# A nanobody against nitrogen regulation protein NR(I)

How does a binder cover exposed hydrocarbon without stranding the polar groups beside it? This site on bacterial nitrogen regulation protein NR(I) mixes leucines and alanines with charged side chains, amides and backbone. Burying the first kind is favorable, but polar groups stripped of water need new partners.

Target sequence: MMKPLKILIVEDEAAIRRAMQRMLSRMGHEILLAANGEEAAQLLRSHTPDVILMDLRMPGMPGETLYHLIAGQYPKLKSRVIVMTGDPEAEEHYEWLELNQLPVLMKPFEFSQLEALLRALFAGQEEQEQQDNHQG

Starting nanobody: EVQLVESGGGLVQPGGSLRLSCVGSGRFSGWVELGWYRQAPGQEPEFLARIVLNGATDYADSVKGRFTISRDLAKSTVYLQMDYLKPEDTAVYYCNARDPGRGLDAWGQGTQVTVSS

Modelled complex:
Amino acid sequence: MMKPLKILIVEDEAAIRRAMQRMLSRMGHEILLAANGEEAAQLLRSHTPDVILMDLRMPGMPGETLYHLIAGQYPKLKSRVIVMTGDPEAEEHYEWLELNQLPVLMKPFEFSQLEALLRALFAGQEEQEQQDNHQG
Amino acid sequence: EVQLVESGGGLVQPGGSLRLSCVGSGRFSGWVELGWYRQAPGQEPEFLARIVLNGATDYADSVKGRFTISRDLAKSTVYLQMDYLKPEDTAVYYCNARDPGRGLDAWGQGTQVTVSS
Repeated sequence: MMKPLKILIVEDEAAIRRAMQRMLSRMGHEILLAANGEEAAQLLRSHTPDVILMDLRMPGMPGETLYHLIAGQYPKLKSRVIVMTGDPEAEEHYEWLELNQLPVLMKPFEFSQLEALLRALFAGQEEQEQQDNHQG
Repeated sequence: EVQLVESGGGLVQPGGSLRLSCVGSGRFSGWVELGWYRQAPGQEPEFLARIVLNGATDYADSVKGRFTISRDLAKSTVYLQMDYLKPEDTAVYYCNARDPGRGLDAWGQGTQVTVSS
């Protein structure tokens, strides 16, 4: 069983953001929401999520710019970013995704696909956390 | 359009070692699961080893302690170090890469490993 995660969702459409929050909360995760890159940057100053789900296409700060800010200022989170995009093969994203070796969640997606990515990103931690759990 | 090419197979004596390589081309970024399988004639493919996105590994009981999976993401390469080889390890060895977020599942063409005196 996967442990509850603290997940930062960076998504500019409020309806999508809330739908993701509802679904991931039902799975037991704690959710932080940002409507844009600036809000995400502000949240990261005072919160340490386990993983960031971010859309590449957002008004204002592009997802690529947000990622480079994360990688530069929060190096432990550099490997904890999942990119959401409708077309990871699009010319404008392909080289950037390849260079940064980022996992992609292709929209539209089933939550089982997101869950598979999260399991692969946190594999092995399930055993450790089972051993470290206490009655509460 | 990911293409995987295995190499490093060959003929080896029992007790010997081989290192298999699998080089990926095309869109290799963010690959979530990299693994090795083998298939002897007339048998179903057998899972051997897997390394996932965060570097965690998983092995079949039949090879645990003898085989080691590793990767070099900068070279788009996954490896299988095979030690203490037995005649029962004779098979065609296949590299596999999976990306659930993109719905991709890629296989190489295989490399023959023969363990015989």

All structures and changes in binding here are computed, not measured. Numbering runs sequentially along each chain and follows no antibody scheme. Every edit is to the nanobody, and each variant is compared with the template, the best design so far.

## CDR3 and the target's strand

Asp99 in CDR3 only grazes target Val104. Does the Asp99→Phe variant bind more tightly than the template?

Prediction: No, far less tightly. The phenylalanine finds no steady partner, and contact with target Ala120 passes from binder Val52 to Val32. These small changes do not explain the loss, though the aspartate may help shape the loop.

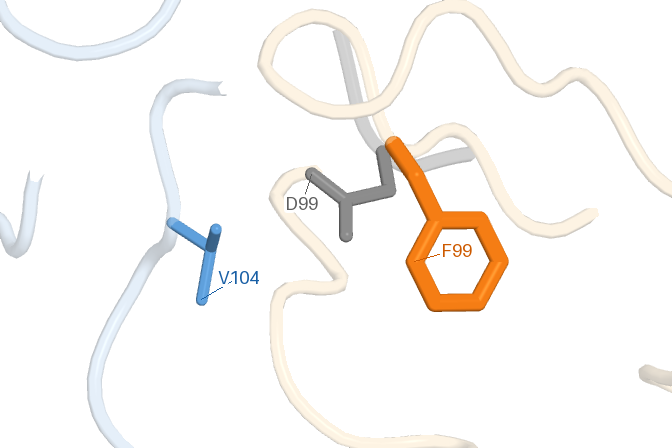
Asp99→Phe near target Val104, with the old side chain in gray, the new one in orange and target residues in blue. Each close-up shows one of several predicted models, with close polar atoms joined by dashes; the discussion ignores those that don't recur across predictions.

Pro100 packs against target Ala116, and its backbone hydrogen-bonds to target Gln113. Is Pro100→His enhancing, neutral or detrimental for affinity?

Prediction: Detrimental. Histidine keeps both contacts, while packing on target Glu98 shifts from binder Ser29 to Arg27. The contacts give no clear cause, but a polar ring may suit this nonpolar spot poorly.

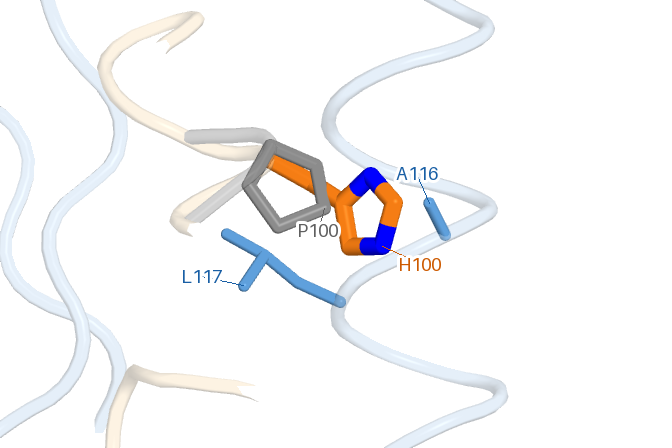
Pro100→His beside target Ala116 and Leu117.

Now combine Asp99→Val, Pro100→His and Arg102→Leu. Asp99 and Pro100 sit as before, and Arg102 rests on target Val104. Is the set positive, negative or null for affinity?

Prediction: Strongly negative, most likely. No reliable pose emerges, so there are no new contacts to read. His100 is unfavorable alone, but we cannot apportion this larger loss.

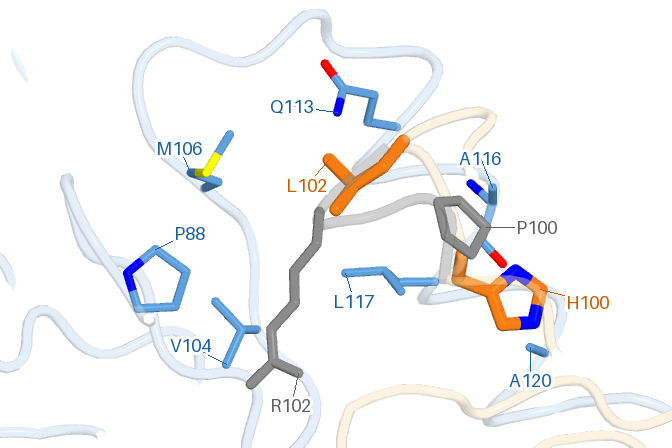
Arg102→Leu and Pro100→His, laid onto the template's pose, near target Val104, Met106, Gln113 and Ala116.

Gly101 makes a backbone-to-backbone hydrogen bond with Met106 in the target's strand. Would you expect Gly101→Ser to destabilize the complex?

Prediction: Yes, it is likely much destabilized. The model cannot place this variant with confidence. Glycine allows close approach and unusual backbone angles, so even a small side chain may prevent the pairing.

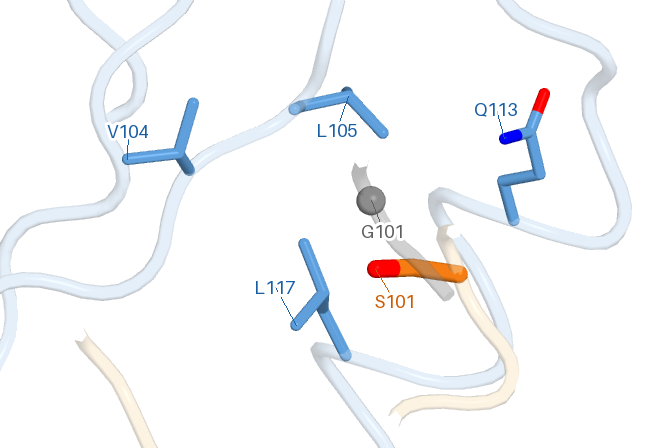
Gly101→Ser near target Val104, Leu105, Gln113 and Leu117.

Consider Phe28→Leu, Pro100→Val and Gly101→Ala together. The backbone of Phe28, in CDR1, bonds to target Glu98, while the other two hold target Gln113, Ala116 and Met106. Does this variant bind more tightly?

Prediction: No, far less tightly. Again the pose is uncertain. Losing Gly101 could suffice, given the serine result, but the other edits may contribute.

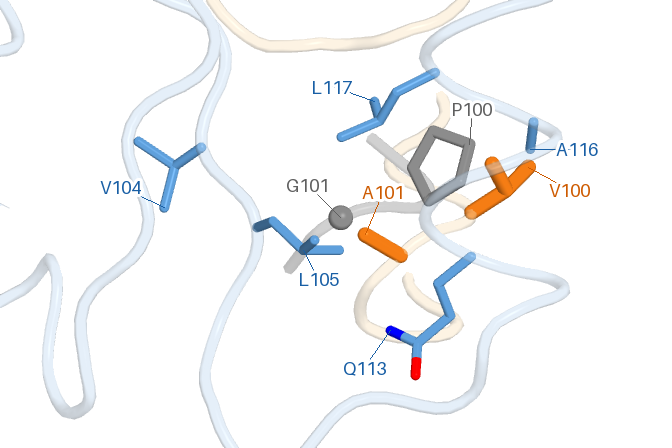
Gly101→Ala and Pro100→Val, laid onto the template's pose, near target Leu105, Gln113, Ala116 and Leu117.

## Across the three loops

Asn54 in CDR2 hydrogen-bonds to the backbone of target Ala120, Leu121 and Ala123, and packs on the last two. How would you classify Asn54→Tyr: enhancing, neutral or detrimental?

Prediction: Enhancing, and this variant becomes the template. Tyrosine gives up those bonds and lies against target Arg80, Leu121 and Phe122. Binder Val32 gains target Leu121 and Pro100 gains Leu117, while binder Leu53 and Ala56 lose Ala120 and Ala123, respectively. An aromatic ring covering this surface plausibly repays more than hydrogen bonds that water could also supply.

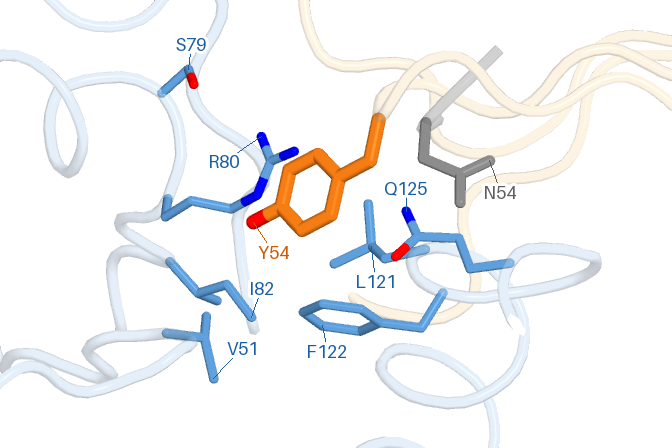
Asn54→Tyr among target Arg80, Leu121 and Phe122.

In this template, Arg102 lies on target Val104 and Met106. Would you rate Arg102→Phe as positive, negative or null for affinity?

Prediction: Negative, most likely. The ring keeps Met106 and reaches target Pro88, but leaves Val104. Arginine's flexible stem may follow the strand better than a rigid ring does.

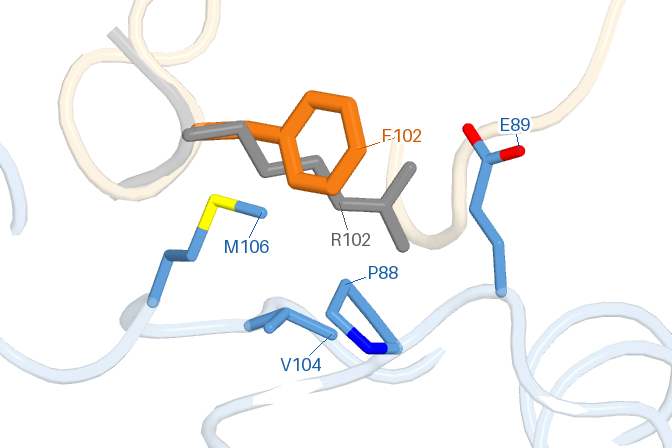
Arg102→Phe near target Pro88, Val104 and Met106.

Ser29 touches target Glu98. Pro100 bonds to target Gln113 and packs on Ala116 and Leu117, while Gly103 only brushes Gln113. Would Ser29→Tyr, Pro100→Ile and Gly103→Arg together destabilize the complex?

Prediction: No, it is likely stabilized, and all three edits carry forward. Tyr29 covers target Leu97 as well as Glu98, Ile100 keeps proline's contacts, and Arg103 packs on and hydrogen-bonds to Gln113. The backbones of binder Gly30 and Gly101 gain bonds to target Gln101 and Gln113, respectively, though binder Val52 loses its packing on Ala120. Broader packing and added polar partners probably both help, but no single edit can take the credit.

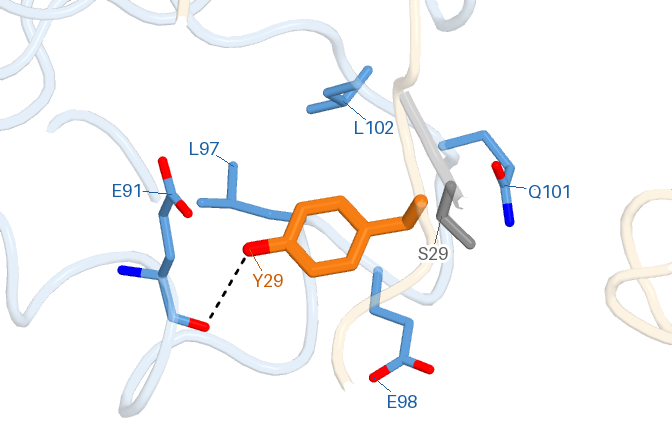
Ser29→Tyr near target Leu97, Glu98 and Gln101.

Val32 in CDR1 sits against target Leu117, Ala120 and Leu121. Does the Val32→Thr variant bind more tightly than the template?

Prediction: Yes, more tightly, and it is the new template. Threonine keeps both leucines, drops Ala120 and shows no new hydrogen bond to the target. Its similar branched shape probably preserves the fit, but the contacts leave the gain unexplained.

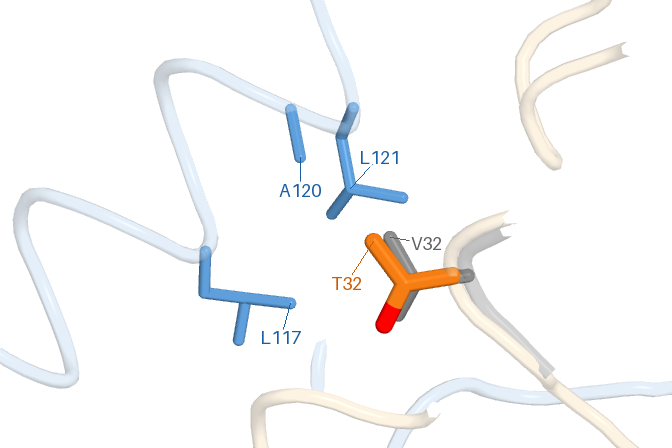
Val32→Thr against target Leu117, Ala120 and Leu121.

## CDR2 and the helix end

Leu53 spans target Pro103 and Leu121. Is Leu53→Val enhancing, neutral or detrimental?

Prediction: Strongly detrimental. Valine retains Leu121 but loses Pro103, and a new bond from binder Arg27 to the backbone of target Glu89 does not compensate. One carbon shorter, valine apparently cannot bridge the two nonpolar partners.

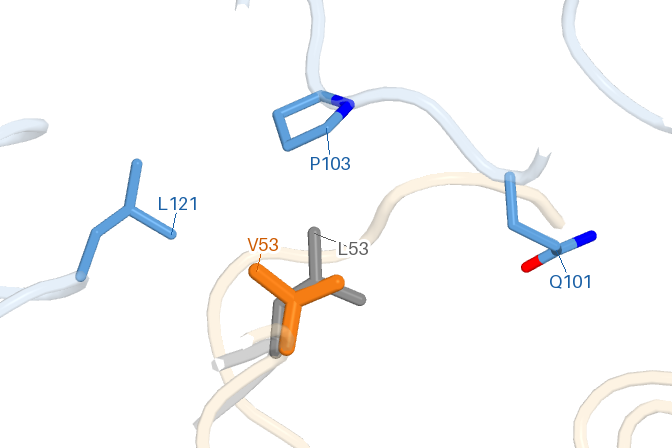
Leu53→Val near target Gln101, Pro103 and Leu121.

Tyr54 rests on target Arg80, Leu121 and Phe122. Is Tyr54→Arg positive, negative or null for affinity?

Prediction: Strongly negative, most likely. Arginine keeps those partners, adds target Gln125 and bonds to the backbone of target Ser79. However, it puts a positive charge close to Arg80. Repulsion, along with the loss of the ring, probably outweighs the extra contacts.

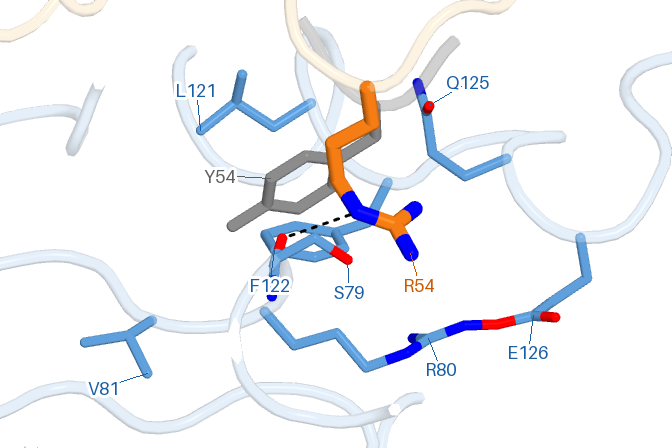
Tyr54→Arg near target Ser79, Arg80, Leu121, Phe122 and Gln125.

Take Val52→Ile with two reversions, Tyr54→Asn and Arg103→Gly. Val52 skims target Ala120, Leu121 and Ala123, Tyr54 sits as just described, and Arg103 holds target Gln113. Would you expect a less stable complex?

Prediction: Yes, likely far less stable. Ile52 packs on Ala120 and Asn54 recovers its backbone bonds, but the packing on Arg80 and Phe122 and the Arg103 bond disappear. Binder Thr32 and Ile100 each lose a target leucine, and Gly30 loses its bond to target Gln101. The loss fits the earlier preference for Tyr54, although the three effects cannot be separated.

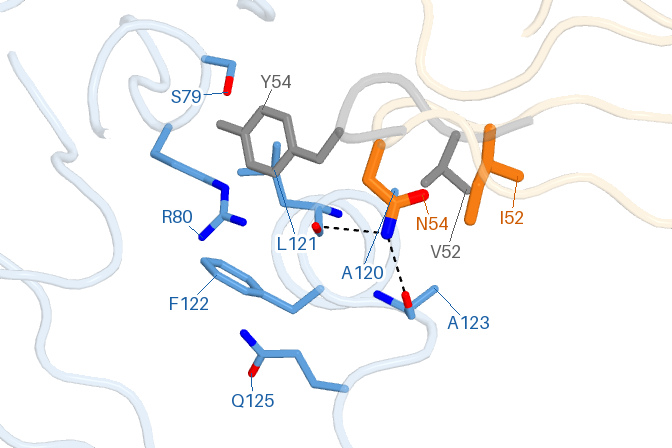
Tyr54→Asn and Val52→Ile near target Arg80, Ala120, Leu121, Phe122 and Ala123.

## CDR1 and the acidic patch

Tyr29 now lies across target Tyr94, Leu97, Glu98 and Gln101. Does the Tyr29→Arg variant bind more tightly?

Prediction: No, less tightly. Arginine touches target Glu91 and Glu98 without forming a salt bridge, and binder Arg27 stops packing on target Glu89. Even among acidic neighbors, a ring's broad coverage seems worth more than a positive charge.

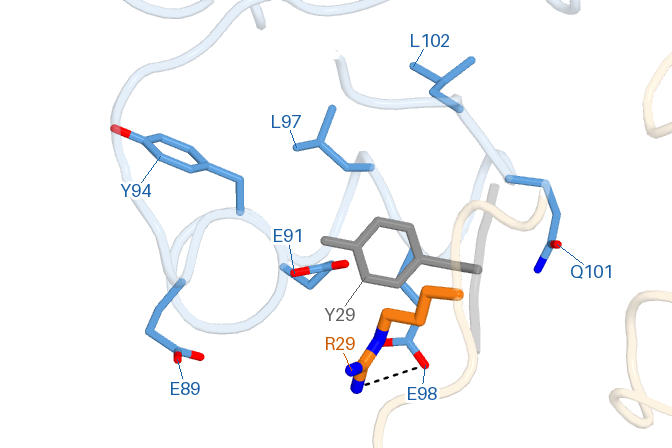
Tyr29→Arg near target Glu91, Tyr94, Leu97, Glu98 and Gln101.

Arg27 forms a salt bridge with target Glu89, Phe28 scarcely meets target Gln101, and the Gly101 backbone bonds to target Met106 and Gln113. How would you classify Arg27→Tyr, Phe28→Asn and Gly101→Ile together?

Prediction: Strongly detrimental. The model settles on no dependable arrangement, as with every replacement of Gly101. Removing the charge that pairs with Glu89 may also hurt, but that edit is not isolated.

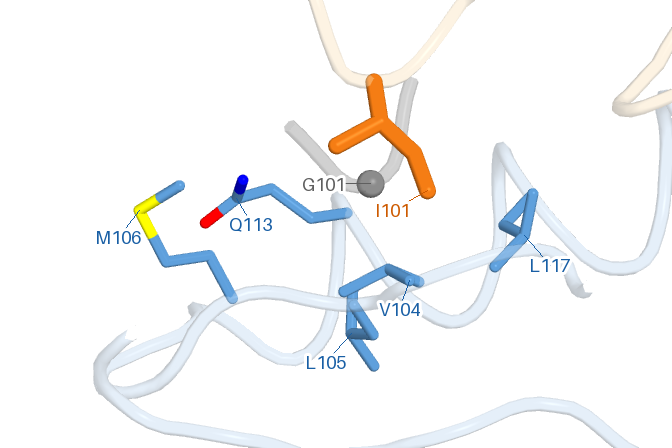
Gly101→Ile near target Leu105, Met106, Gln113 and Leu117.

## The rim of CDR2

Ala56 makes only glancing contact with target Ala123 and Gly124. Would you rate Ala56→Ser as positive, negative or null for affinity?

Prediction: Null, most likely, so the template keeps alanine. Serine adds a hydrogen bond to the backbone of Ala123. At the rim, that bond may merely replace one with water.

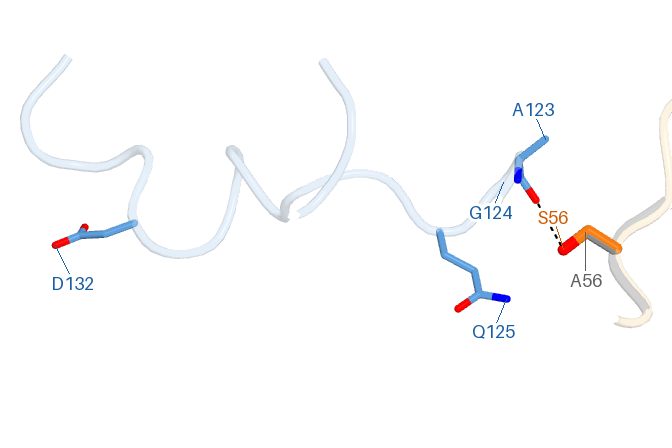
Ala56→Ser near target Ala123, Gly124 and Gln125.

Gly55 has no lasting contact with the target. Would you expect Gly55→Tyr to destabilize the complex?

Prediction: Yes, it is likely much destabilized. The ring only brushes target Arg80. Binder Val52 and Leu53 gain target Ala120 and Tyr54 gains Ser79, but Thr32 loses both target leucines and Gly30 loses its bond to Gln101. The glycine may permit a turn that seats the whole nanobody.

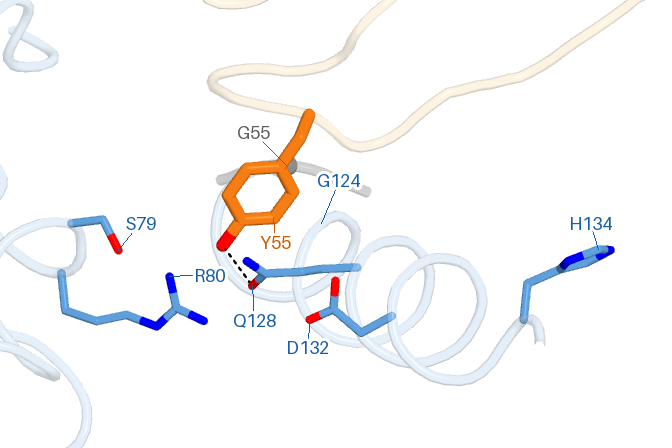
Gly55→Tyr near target Ser79, Arg80 and Gly124.

## What the target asks of a binder

The best design carries Ser29→Tyr, Val32→Thr, Asn54→Tyr, Pro100→Ile and Gly103→Arg. It is predicted to bind far more tightly than the starting nanobody, with a confidently modelled interface.

Final sequence: EVQLVESGGGLVQPGGSLRLSCVGSGRFYGWTELGWYRQAPGQEPEFLARIVLYGATDYADSVKGRFTISRDLAKSTVYLQMDYLKPEDTAVYYCNARDIGRRLDAWGQGTQVTVSS

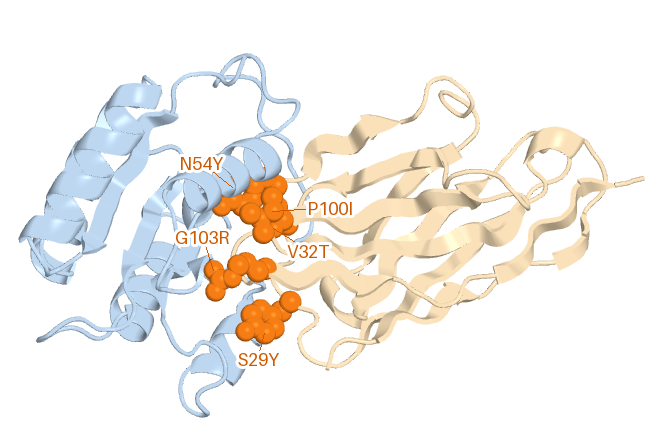
The final complex, with the target in pale blue, the binder in pale orange and side chains that differ from the start as orange spheres.

The predictions favor a nonpolar center built around target Leu121. Binder position 53 needs leucine's reach to target Pro103, and position 54 does best with a neutral aromatic ring against target Arg80 and Phe122. At position 32, threonine is preferred to valine beside target Leu117 and Leu121.

In CDR3, they favor glycine at 101, whose backbone pairs with target Met106, and arginine at 102 along the strand. Nonpolar Ile100 on target Ala116 and Leu117 and hydrogen-bonding Arg103 on target Gln113 are supported only as part of a combination. In CDR1, they favor tyrosine at 29 across the helix bearing target Leu97, with binder Arg27 retaining its salt bridge to target Glu89.

The predictions argue against any side chain at binder position 101, a shorter one at 53, a positive charge at 54 or 29, histidine at 100 and phenylalanine at 102. They also discourage large rings in place of Gly55 or Asp99, which may shape their loops while making little contact themselves.